Biochemist: What is the target, and where is its site?

Structural biologist: It is a bacterial Rho-binding antiterminator. Our antibody Fv is modelled against a group of its strands and its N-terminal loop. All structures and binding effects here come from prediction, not from laboratory measurement.

Biochemist: The target sequence is MKIIKTKTLPYKPVSCSFHDELESLAVRQTSVEIIHRVESGDQNCIKSKIKDIITKDGAEFLILENDIQIRLDLIISVDGKELVNYC

The starting Fv, numbered sequentially along each chain, is VH: EVQLVESGGGVVQPGGSLRLSCVASGFTFSNVHMNWVRQAPGKGLEWVAFVSYDGSKKYYAESVRGRFTISRDDSKNTVFLQMDSLRPEDTAIYYCAKETEHLGGYIDSSTFHHWGQGTLVTVSS VL: QSALTQPASVSGSPGQSITISCTGTTSNIGNYDDVSWYQQHPGKAPKAIIFDATYRLSGISNRFSGSKFGNTASLTISGLQAEDEADYYCAADGDDNTMLFGGGTKVTVL

The predicted pose of the binder on its target:
């Protein structure tokens, strides 16, 4: 296997309700504002449609426009709605 | 729009050197692993070299290890391939390829998401 | 490292389905879902079509699908069209931080 991993935090599953909302946004294909953490702990903002949610290596990822990916537990908010619970 | 533009190819004698460049645009270069992939005339694809998004990891195909050096300069959105001790079997089109972008610095794919148009390297006497 | 084995050629008639195989080992395909597929038309750079064994990249027709069973990944092209005539490569991680391509499959539309 090509092992090109950066330092990663352990994955914490997101709440079932937050996961359901992300799936709903993916079905609707609405462009949303995503605030997320980067490895340094800082926050970043991207606006994109959500194309899919996939599972890799025991973690879940959003697939965004241009196939950009983000791990779900790094998401702080989507259109101002914050991640509030873990499952 | 993602663009990758390779340059620096040419004709060189065996034992010579060349330095390839690949200038990237349309994505956040510092979030993305970069690769060189080559294709000899009439042949298949062969992975050559890898450099991680932060430059901390570099990997090479066995056929080029010790002769080729990959590097990146994020201030110029550029990845390089220094090719030394060139051999006739290094004759190929050299493609620059970016991997899929992962926000937050996680990389878990060997997918060459976008490719440049390539630069031709010919090693002959 | 281990080579990935693809058939040298596959052909089909317009409107039919064809499947291209990519066979490796337990260590590069069997245990992992990180197989990718690339299309290359003559004189052009390769274009990514499938990643993580089954997922289509943006802009790729839903006529292309990927699957994996055991040590074999497969690319299926349904509704075969003239523009699908190209070379197709699979790729997967090799051992010791390397990457492998299959030998390529020429698809001919009859």
């Amino acid at each position: 296997m090509k092992i090109i991993k950066t330092k990663t935090l352990p994955y914490k599953p997101v709440s079932c309700s937050f996961h359901d909302e992300l799936e709903s946004l993916a079905v609707r294909q609405t462009s949303v504002e995503i605030i997320h953490r980067v490895e340094s702990g800082d926050q970043n903002c991207i606006k994109s449609k959500i194309k899919d949610i996939i599972t890799k290596d025991g973690a879940e990822f959003l697939i965004l426009e241009n196939d950009i990916q983000i791990r779900l537990d790094l998401i702080i908010s989507v259109d101002g709605k914050e991640l509030v619970n873990y499952c | 729009e993602v663009q990758l533009v390779e340059s620096g190819g040419g004709v060189v004698q065996p034992g010579g050197s060349l330095r390839l460049s690949c200038v990237a645009s349309g994505f956040t270069f510092s979030n993305v692993h970069m690769n060189w992939v080559r294709q000899a005339p009439g042949k298949g694809l062969e992975w050559v070299a890898f450099v991680s998004y932060d430059g901390s990891k570099k990997y090479y195909a066995e056929s080029v290890r010790g002769r080729f050096t990959i590097s990146r300069d994020d201030s110029k959105n550029t990845v390089f391939l220094q090719m030394d001790s060139l051999r006739p079997e290094d004759t190929a089109i050299y493609y620059c390829a970016k991997e899929t972008e992962h926000l937050g610095g996680y990389i878990d794919s060997s997918t060459f998401h976008h490719w440049g148009q390539g630069t031709l390297v010919t090693v002959s006497s | 490292q281990s080579a990935l084995t693809q058939p040298a050629s596959v052909s089909g008639s317009p409107g039919q389905s064809i499947t291209i195989s990519c066979t490796g080992t337990t260590s590069n395909i069997g245990n992992y879902d990180d197989v990718s597929w690339y299309q290359q038309h003559p004189g052009k750079a390769p274009k990514a079509i499938i990643f993580d064994a089954t997922y289509r990249l943006s802009g790729i027709s839903n006529r292309f699908s990927g699957s994996k069973f055991g040590n074999t990944a497969s690319l299926t092209i349904s509704g075969l069209q003239a523009e699908d005539e190209a070379d197709y490569y699979c790729a997967a991680d090799g051992d010791d931080n390397t990457m492998l391509f299959g030998g390529g499959t020429k698809v001919t539309v009859l």

Is the heavy I107V mutant a stronger binder than this starting design?

Structural biologist: No, it is predicted to be about equivalent. This CDR-H3 isoleucine only grazes target K5 and T6, and the shorter valine makes no lasting contact, so there seems little to lose. The start remains the working design.

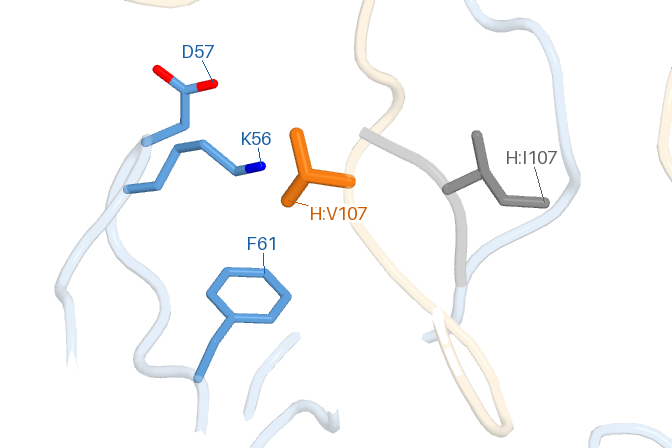
Heavy I107V near target K56, D57 and F61, with the old binder overlaid on the new pose: old side chain gray, new one orange, target residues blue. Only one of the repeated predictions is pictured each time, with dashes for its possible hydrogen bonds; the text follows the consensus of the predictions, so the two can differ.

Biochemist: How does binding shift, if at all, with heavy G104T, light S58G and light N97K together?

Structural biologist: The prediction shifts downward. Heavy G104 in CDR-H3 skims target H36 through E39 and L74, light S58 in CDR-L2 hydrogen-bonds to target K51 and D67, and light N97 in CDR-L3 brushes the target's N-terminus. The mutant cannot be placed reliably, and no single substitution can be blamed. None is kept.

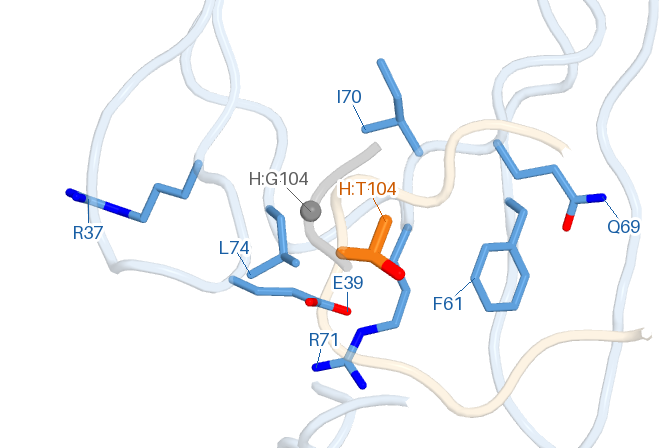
Heavy G104T with target R37, E39, F61, Q69, I70, R71 and L74.

Biochemist: What consequence does heavy E99D have?

Structural biologist: Predicted binding becomes weaker. This CDR-H3 glutamate forms a salt bridge with target K2. Aspartate keeps the charge but is one methylene shorter, so it may fall short, though the mutant's pose is too uncertain to tell. Glutamate stays.

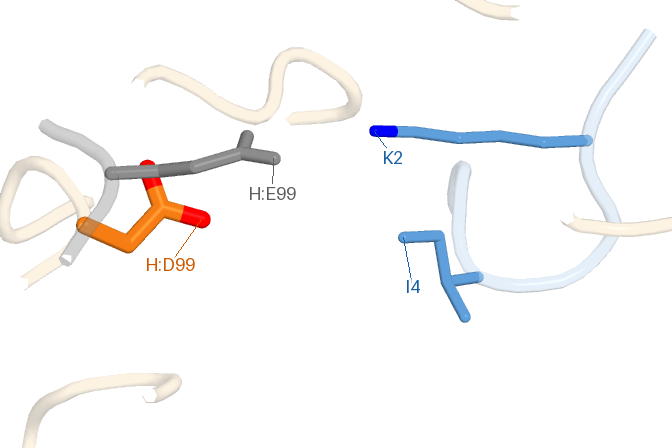
Heavy E99D with target K2 and I4.

Biochemist: Would heavy Y59S tighten or loosen the grip?

Structural biologist: Loosen it greatly, in the model. The CDR-H2 tyrosine lies against target I4. No dependable pose emerges with serine, which presumably cannot replace the ring's broad nonpolar surface. We keep tyrosine.

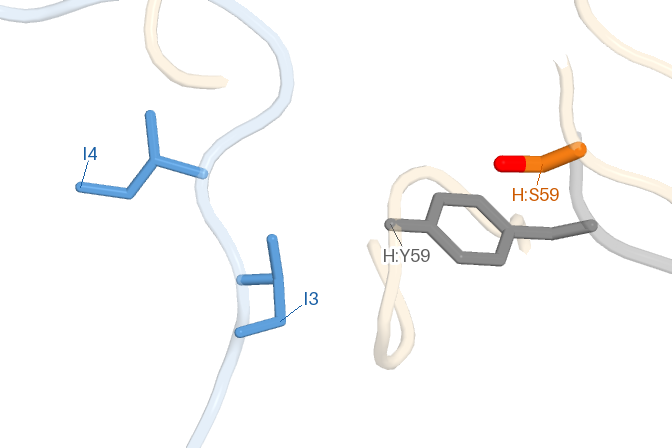
Heavy Y59S with target I3 and I4.

Biochemist: Is it true that heavy T100N, light G94R and light T98S would leave binding unaffected?

Structural biologist: No, it is expected to drop. Heavy T100 in CDR-H3 rests against target Q69. In CDR-L3, light G94 makes a backbone hydrogen bond with target M1, while light T98 has no regular partner. The mutant's placement is uncertain and the cause unresolved, so all are set aside.

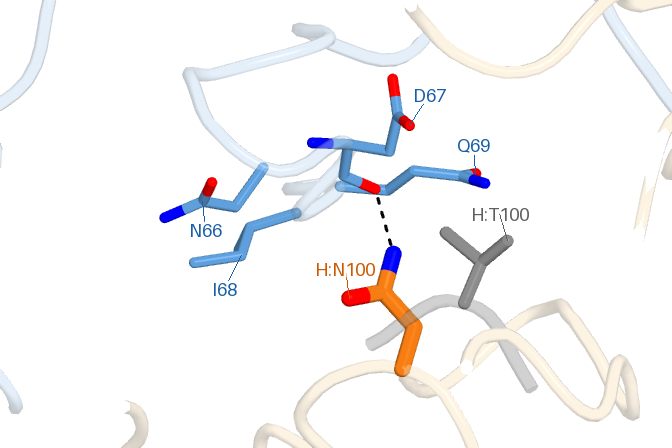
Heavy T100N with target N66, D67, I68 and Q69.

Biochemist: Is light S58V favourable or unfavourable?

Structural biologist: Unfavourable, by prediction. Serine hydrogen-bonds to target K51 and D67, and its backbone also bonds to D67. The valine mutant has no trustworthy pose, but losing a hydroxyl beside charged partners is a plausible cost. Serine stays.

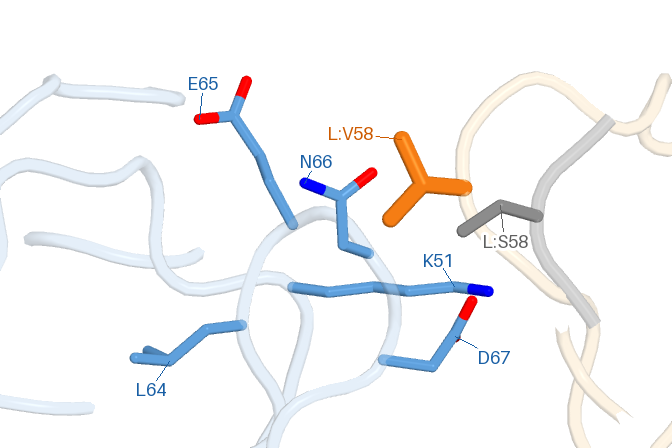
Light S58V with target K51, L64, E65, N66 and D67.

Biochemist: Is the heavy G104V mutant a stronger binder than the working design?

Structural biologist: No, it is computed to be far weaker, and its position on the target is unclear. Glycine lies close to the target strand from H36 to V38. A side chain may crowd that spot or restrict the loop's backbone, which would also fit the earlier mutant containing threonine here. Glycine stays.

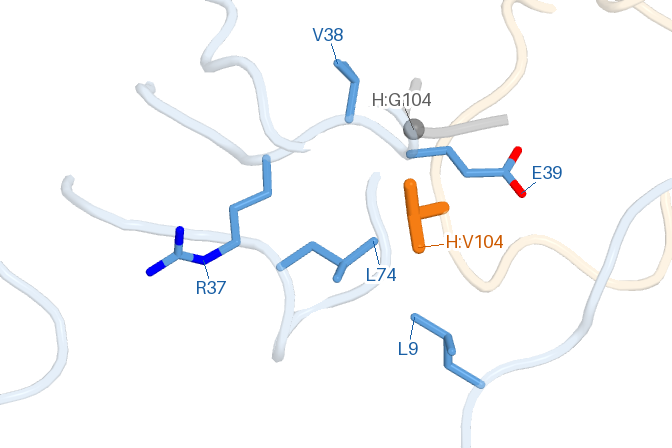
Heavy G104V with target L9, R37, V38, E39 and L74.

Biochemist: How does binding respond to heavy H102Y, light Y32H and light Y55H?

Structural biologist: The prediction shifts sharply upward. In CDR-H3, heavy H102 contacts target Q69. Tyrosine keeps that contact, adds a hydrogen bond to Q69 and reaches target F61, where a larger aromatic ring could suit the nonpolar surface. In CDR-L1, light Y32 leans on target M1, whereas histidine just brushes K2. Either ring at light 55, in CDR-L2, meets target I54. Heavy Y53 loses its contact with target T6.

The new tyrosine is a tempting explanation, but it is never tested alone. All three substitutions enter the working design.

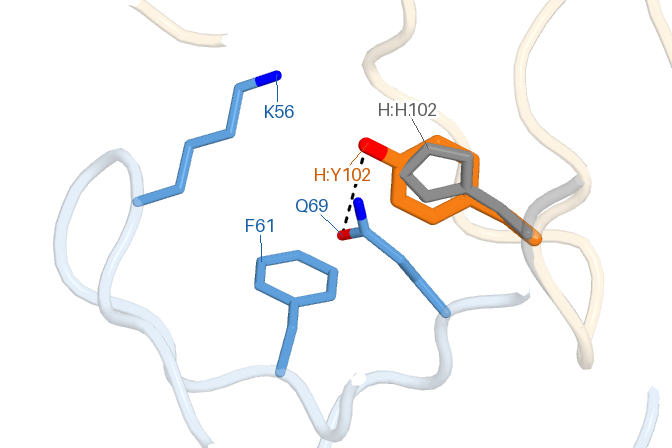
Heavy H102Y with target K56, F61 and Q69.

Biochemist: What does light D52S do to binding?

Structural biologist: Binding is predicted to weaken. This CDR-L2 aspartate sits against target K56 and forms a salt bridge with it, while serine only skims I54 and K56. Neighbouring contacts rearrange too, but the missing charge pair is the likeliest cause. Aspartate stays.

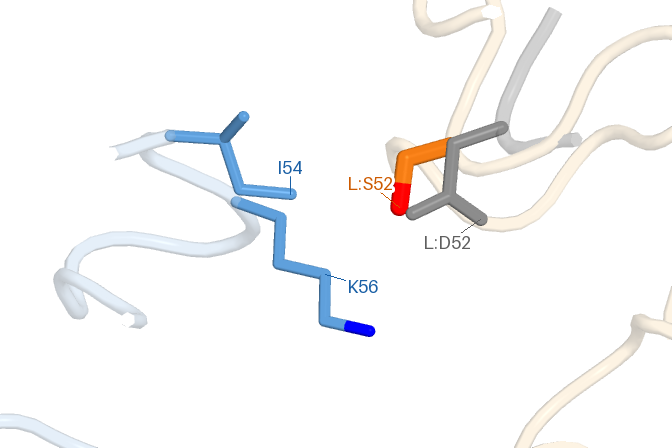
Light D52S with target I54 and K56.

Biochemist: Would heavy K57N tighten or loosen the grip?

Structural biologist: Probably neither, the model says. This CDR-H2 lysine has no persistent contact, and asparagine only grazes target I3, I4 and K5. Heavy Y53 regains target T6 without evident benefit. The working design is unchanged.

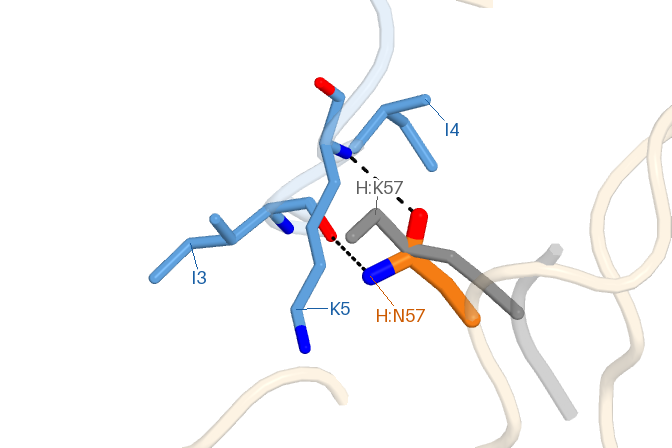
Heavy K57N with target I3, I4 and K5.

Biochemist: Would heavy K57N, heavy I107V and light D96N together leave binding unaffected?

Structural biologist: Yes, essentially unaffected in the prediction. Neither heavy 57 nor light 96, in CDR-L3, engages the target before or after. Heavy I107 now has a backbone hydrogen bond to target T6, while valine merely brushes K5. New contacts from heavy H33 to target K5 and heavy Y59 to target I3 may offset that loss. Nothing is carried forward.

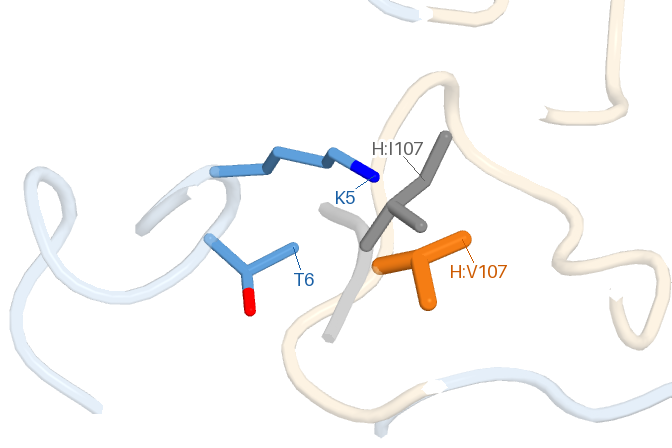
Heavy I107V with target K5 and T6.

Biochemist: Is the combination of heavy I107V, light N28D and light D96N favourable or unfavourable?

Structural biologist: It is predicted to be favourable, and the pose shifts. Heavy 107 trades its backbone bond to target T6 for contact with target K56 and F61, whose nonpolar parts suit valine. Light 96 goes from no contact to grazing target M1, and light 28, in CDR-L1, has no stable partner either way. Heavy H33, Y53 and K57 gain contacts with target K5, T6 and I4 respectively, and heavy D108 no longer sits near the similarly charged target D57.

Heavy I107V looks neutral in the earlier mutants, so the gain may depend on the combination. All three join the working design.

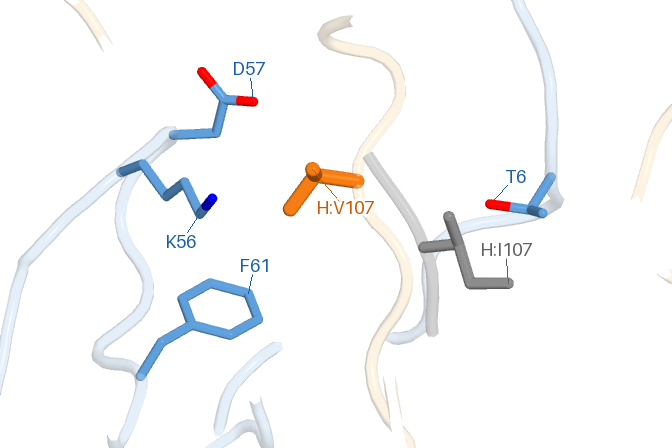
Heavy I107V with target T6, K56, D57 and F61.

Biochemist: Is the light H32M mutant a stronger binder than that working design?

Structural biologist: No, it is modelled as weaker. Both side chains lie against target K2, so the local contact does not explain it. The cost may be indirect: heavy Y53 gains a hydrogen bond to target E39, but heavy G105 loses one, and heavy V107 and D108 lose contact with target K56 and I4. Histidine stays.

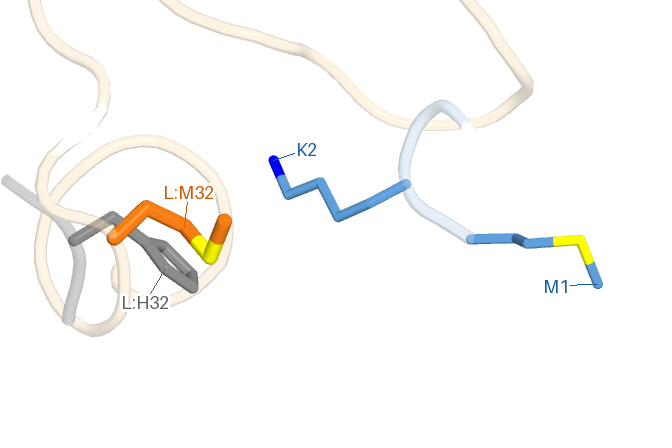
Light H32M with target M1 and K2.

Biochemist: How does binding shift, if at all, with heavy T100I?

Structural biologist: It shifts upward in the prediction. Both residues rest against target Q69, so no new partner accounts for the gain. Isoleucine keeps threonine's branched shape but is larger and nonpolar, and may cover the glutamine's methylenes better. It enters the working design.

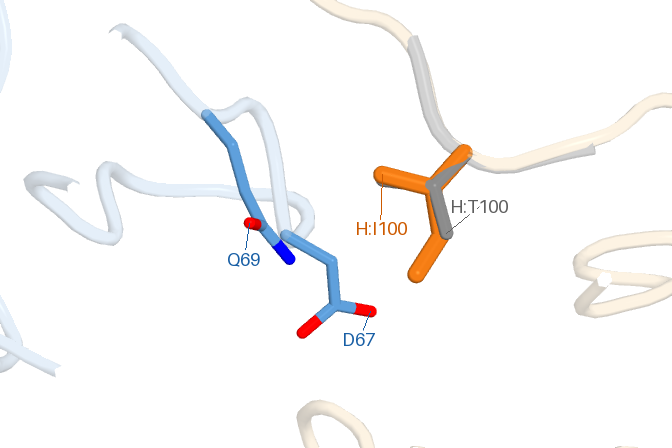
Heavy T100I with target D67 and Q69.

Biochemist: What is the consequence of heavy G104Y, heavy S110Q and light D28W?

Structural biologist: Predicted binding becomes much weaker. Heavy G104 now makes a backbone hydrogen bond with target R71, and tyrosine replaces it with packing against target L9, V38, E39 and L74. Heavy S110 in CDR-H3 hydrogen-bonds to target K5, which glutamine only grazes. Light 28 loses its faint contact with target K2. Despite some new contacts, backbone bonds to target M1, K2 and E39 also disappear.

The blame cannot be divided, though the result fits a preference for glycine at heavy 104. None is kept.

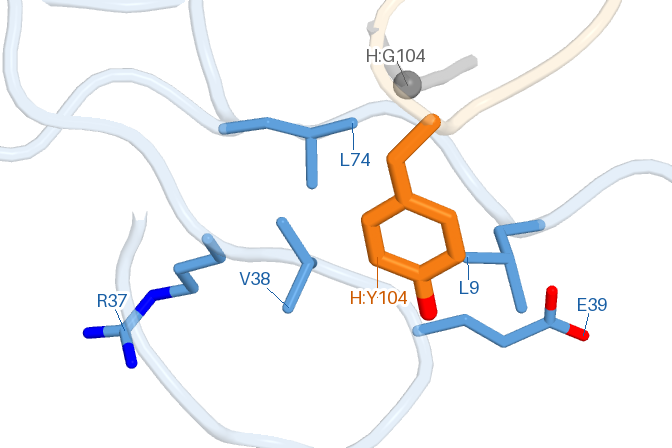
Heavy G104Y with target L9, R37, V38, E39 and L74.

Biochemist: In the current working design, would heavy E99D tighten or loosen the grip?

Structural biologist: Loosen it, according to the model. The glutamate's salt bridge is now with target K5, and aspartate holds no contact. Hydrogen bonds from heavy Y59, G104 and G105 go as well. Reach seems to matter whichever lysine is the partner, so glutamate stays.

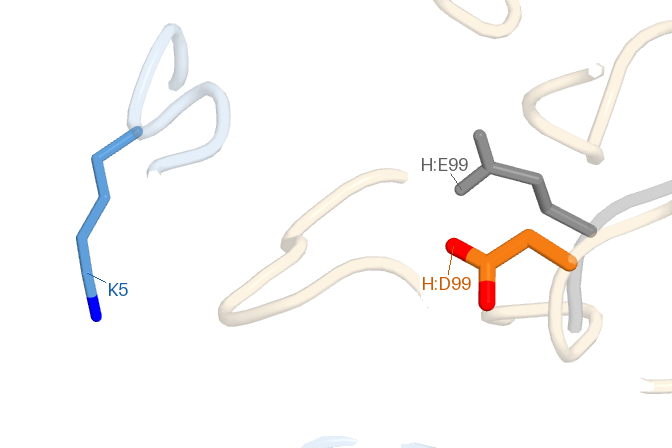
Heavy E99D with target K5.

Biochemist: Is it true that heavy G105F, heavy V107P and light D52A would leave binding unaffected?

Structural biologist: No, a drop is predicted. At heavy 105 in CDR-H3, glycine's backbone bond to target E39 gives way to phenylalanine lying against target T8, L9 and R71. Proline at heavy 107 keeps target K56 but loses F61. Alanine at light 52 still touches K56 without the salt bridge, echoing the serine mutant, though any of the three could contribute. The working design stands.

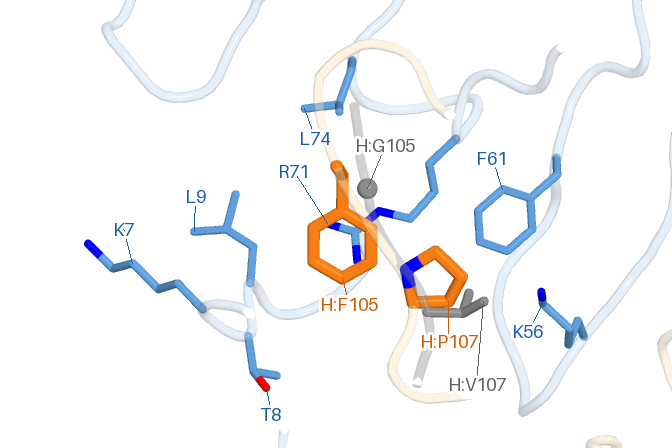
Heavy G105F and V107P with target K7, T8, L9, K56, F61, R71 and L74.

Biochemist: Which design is best overall?

Structural biologist: The one carrying heavy T100I, H102Y and I107V with light N28D, Y32H, Y55H and D96N. Its predicted binding is far stronger than the start's, and its interface is modelled with confidence.

Its sequence is VH: EVQLVESGGGVVQPGGSLRLSCVASGFTFSNVHMNWVRQAPGKGLEWVAFVSYDGSKKYYAESVRGRFTISRDDSKNTVFLQMDSLRPEDTAIYYCAKEIEYLGGYVDSSTFHHWGQGTLVTVSS VL: QSALTQPASVSGSPGQSITISCTGTTSDIGNHDDVSWYQQHPGKAPKAIIFDATHRLSGISNRFSGSKFGNTASLTISGLQAEDEADYYCAADGDNNTMLFGGGTKVTVL

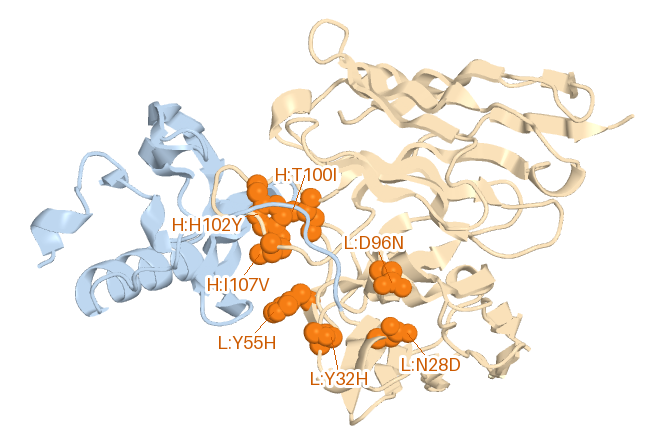
The final complex, with the target pale blue, the binder pale orange and side chains differing from the start as orange spheres.

Biochemist: So what does this target want from a binder?

Structural biologist: The predictions favour a CDR-H3 that pairs its backbone with target Q69 and R71, through heavy E101, L103 and G104. Heavy L103 fills a largely nonpolar patch of target H36, I46, I68 and I70, although it is never varied. Beside it, they favour isoleucine at heavy 100 against target Q69 and, as parts of combinations, tyrosine at heavy 102 and valine at heavy 107 against target F61.

Around that core, they favour acids that reach the target's lysines: glutamate at heavy 99 for K5 and aspartate at light 52 for K56. They also prefer tyrosine at heavy 59 against target I3 and I4, serine at light 58 beside target D67, and histidine over methionine at light 32 against target K2.

Avoid a side chain at heavy 104, a shorter acid at heavy 99, a neutral residue at light 52 and removal of the ring at heavy 59. Be wary, too, of bulk that gains packing at the expense of backbone hydrogen bonds.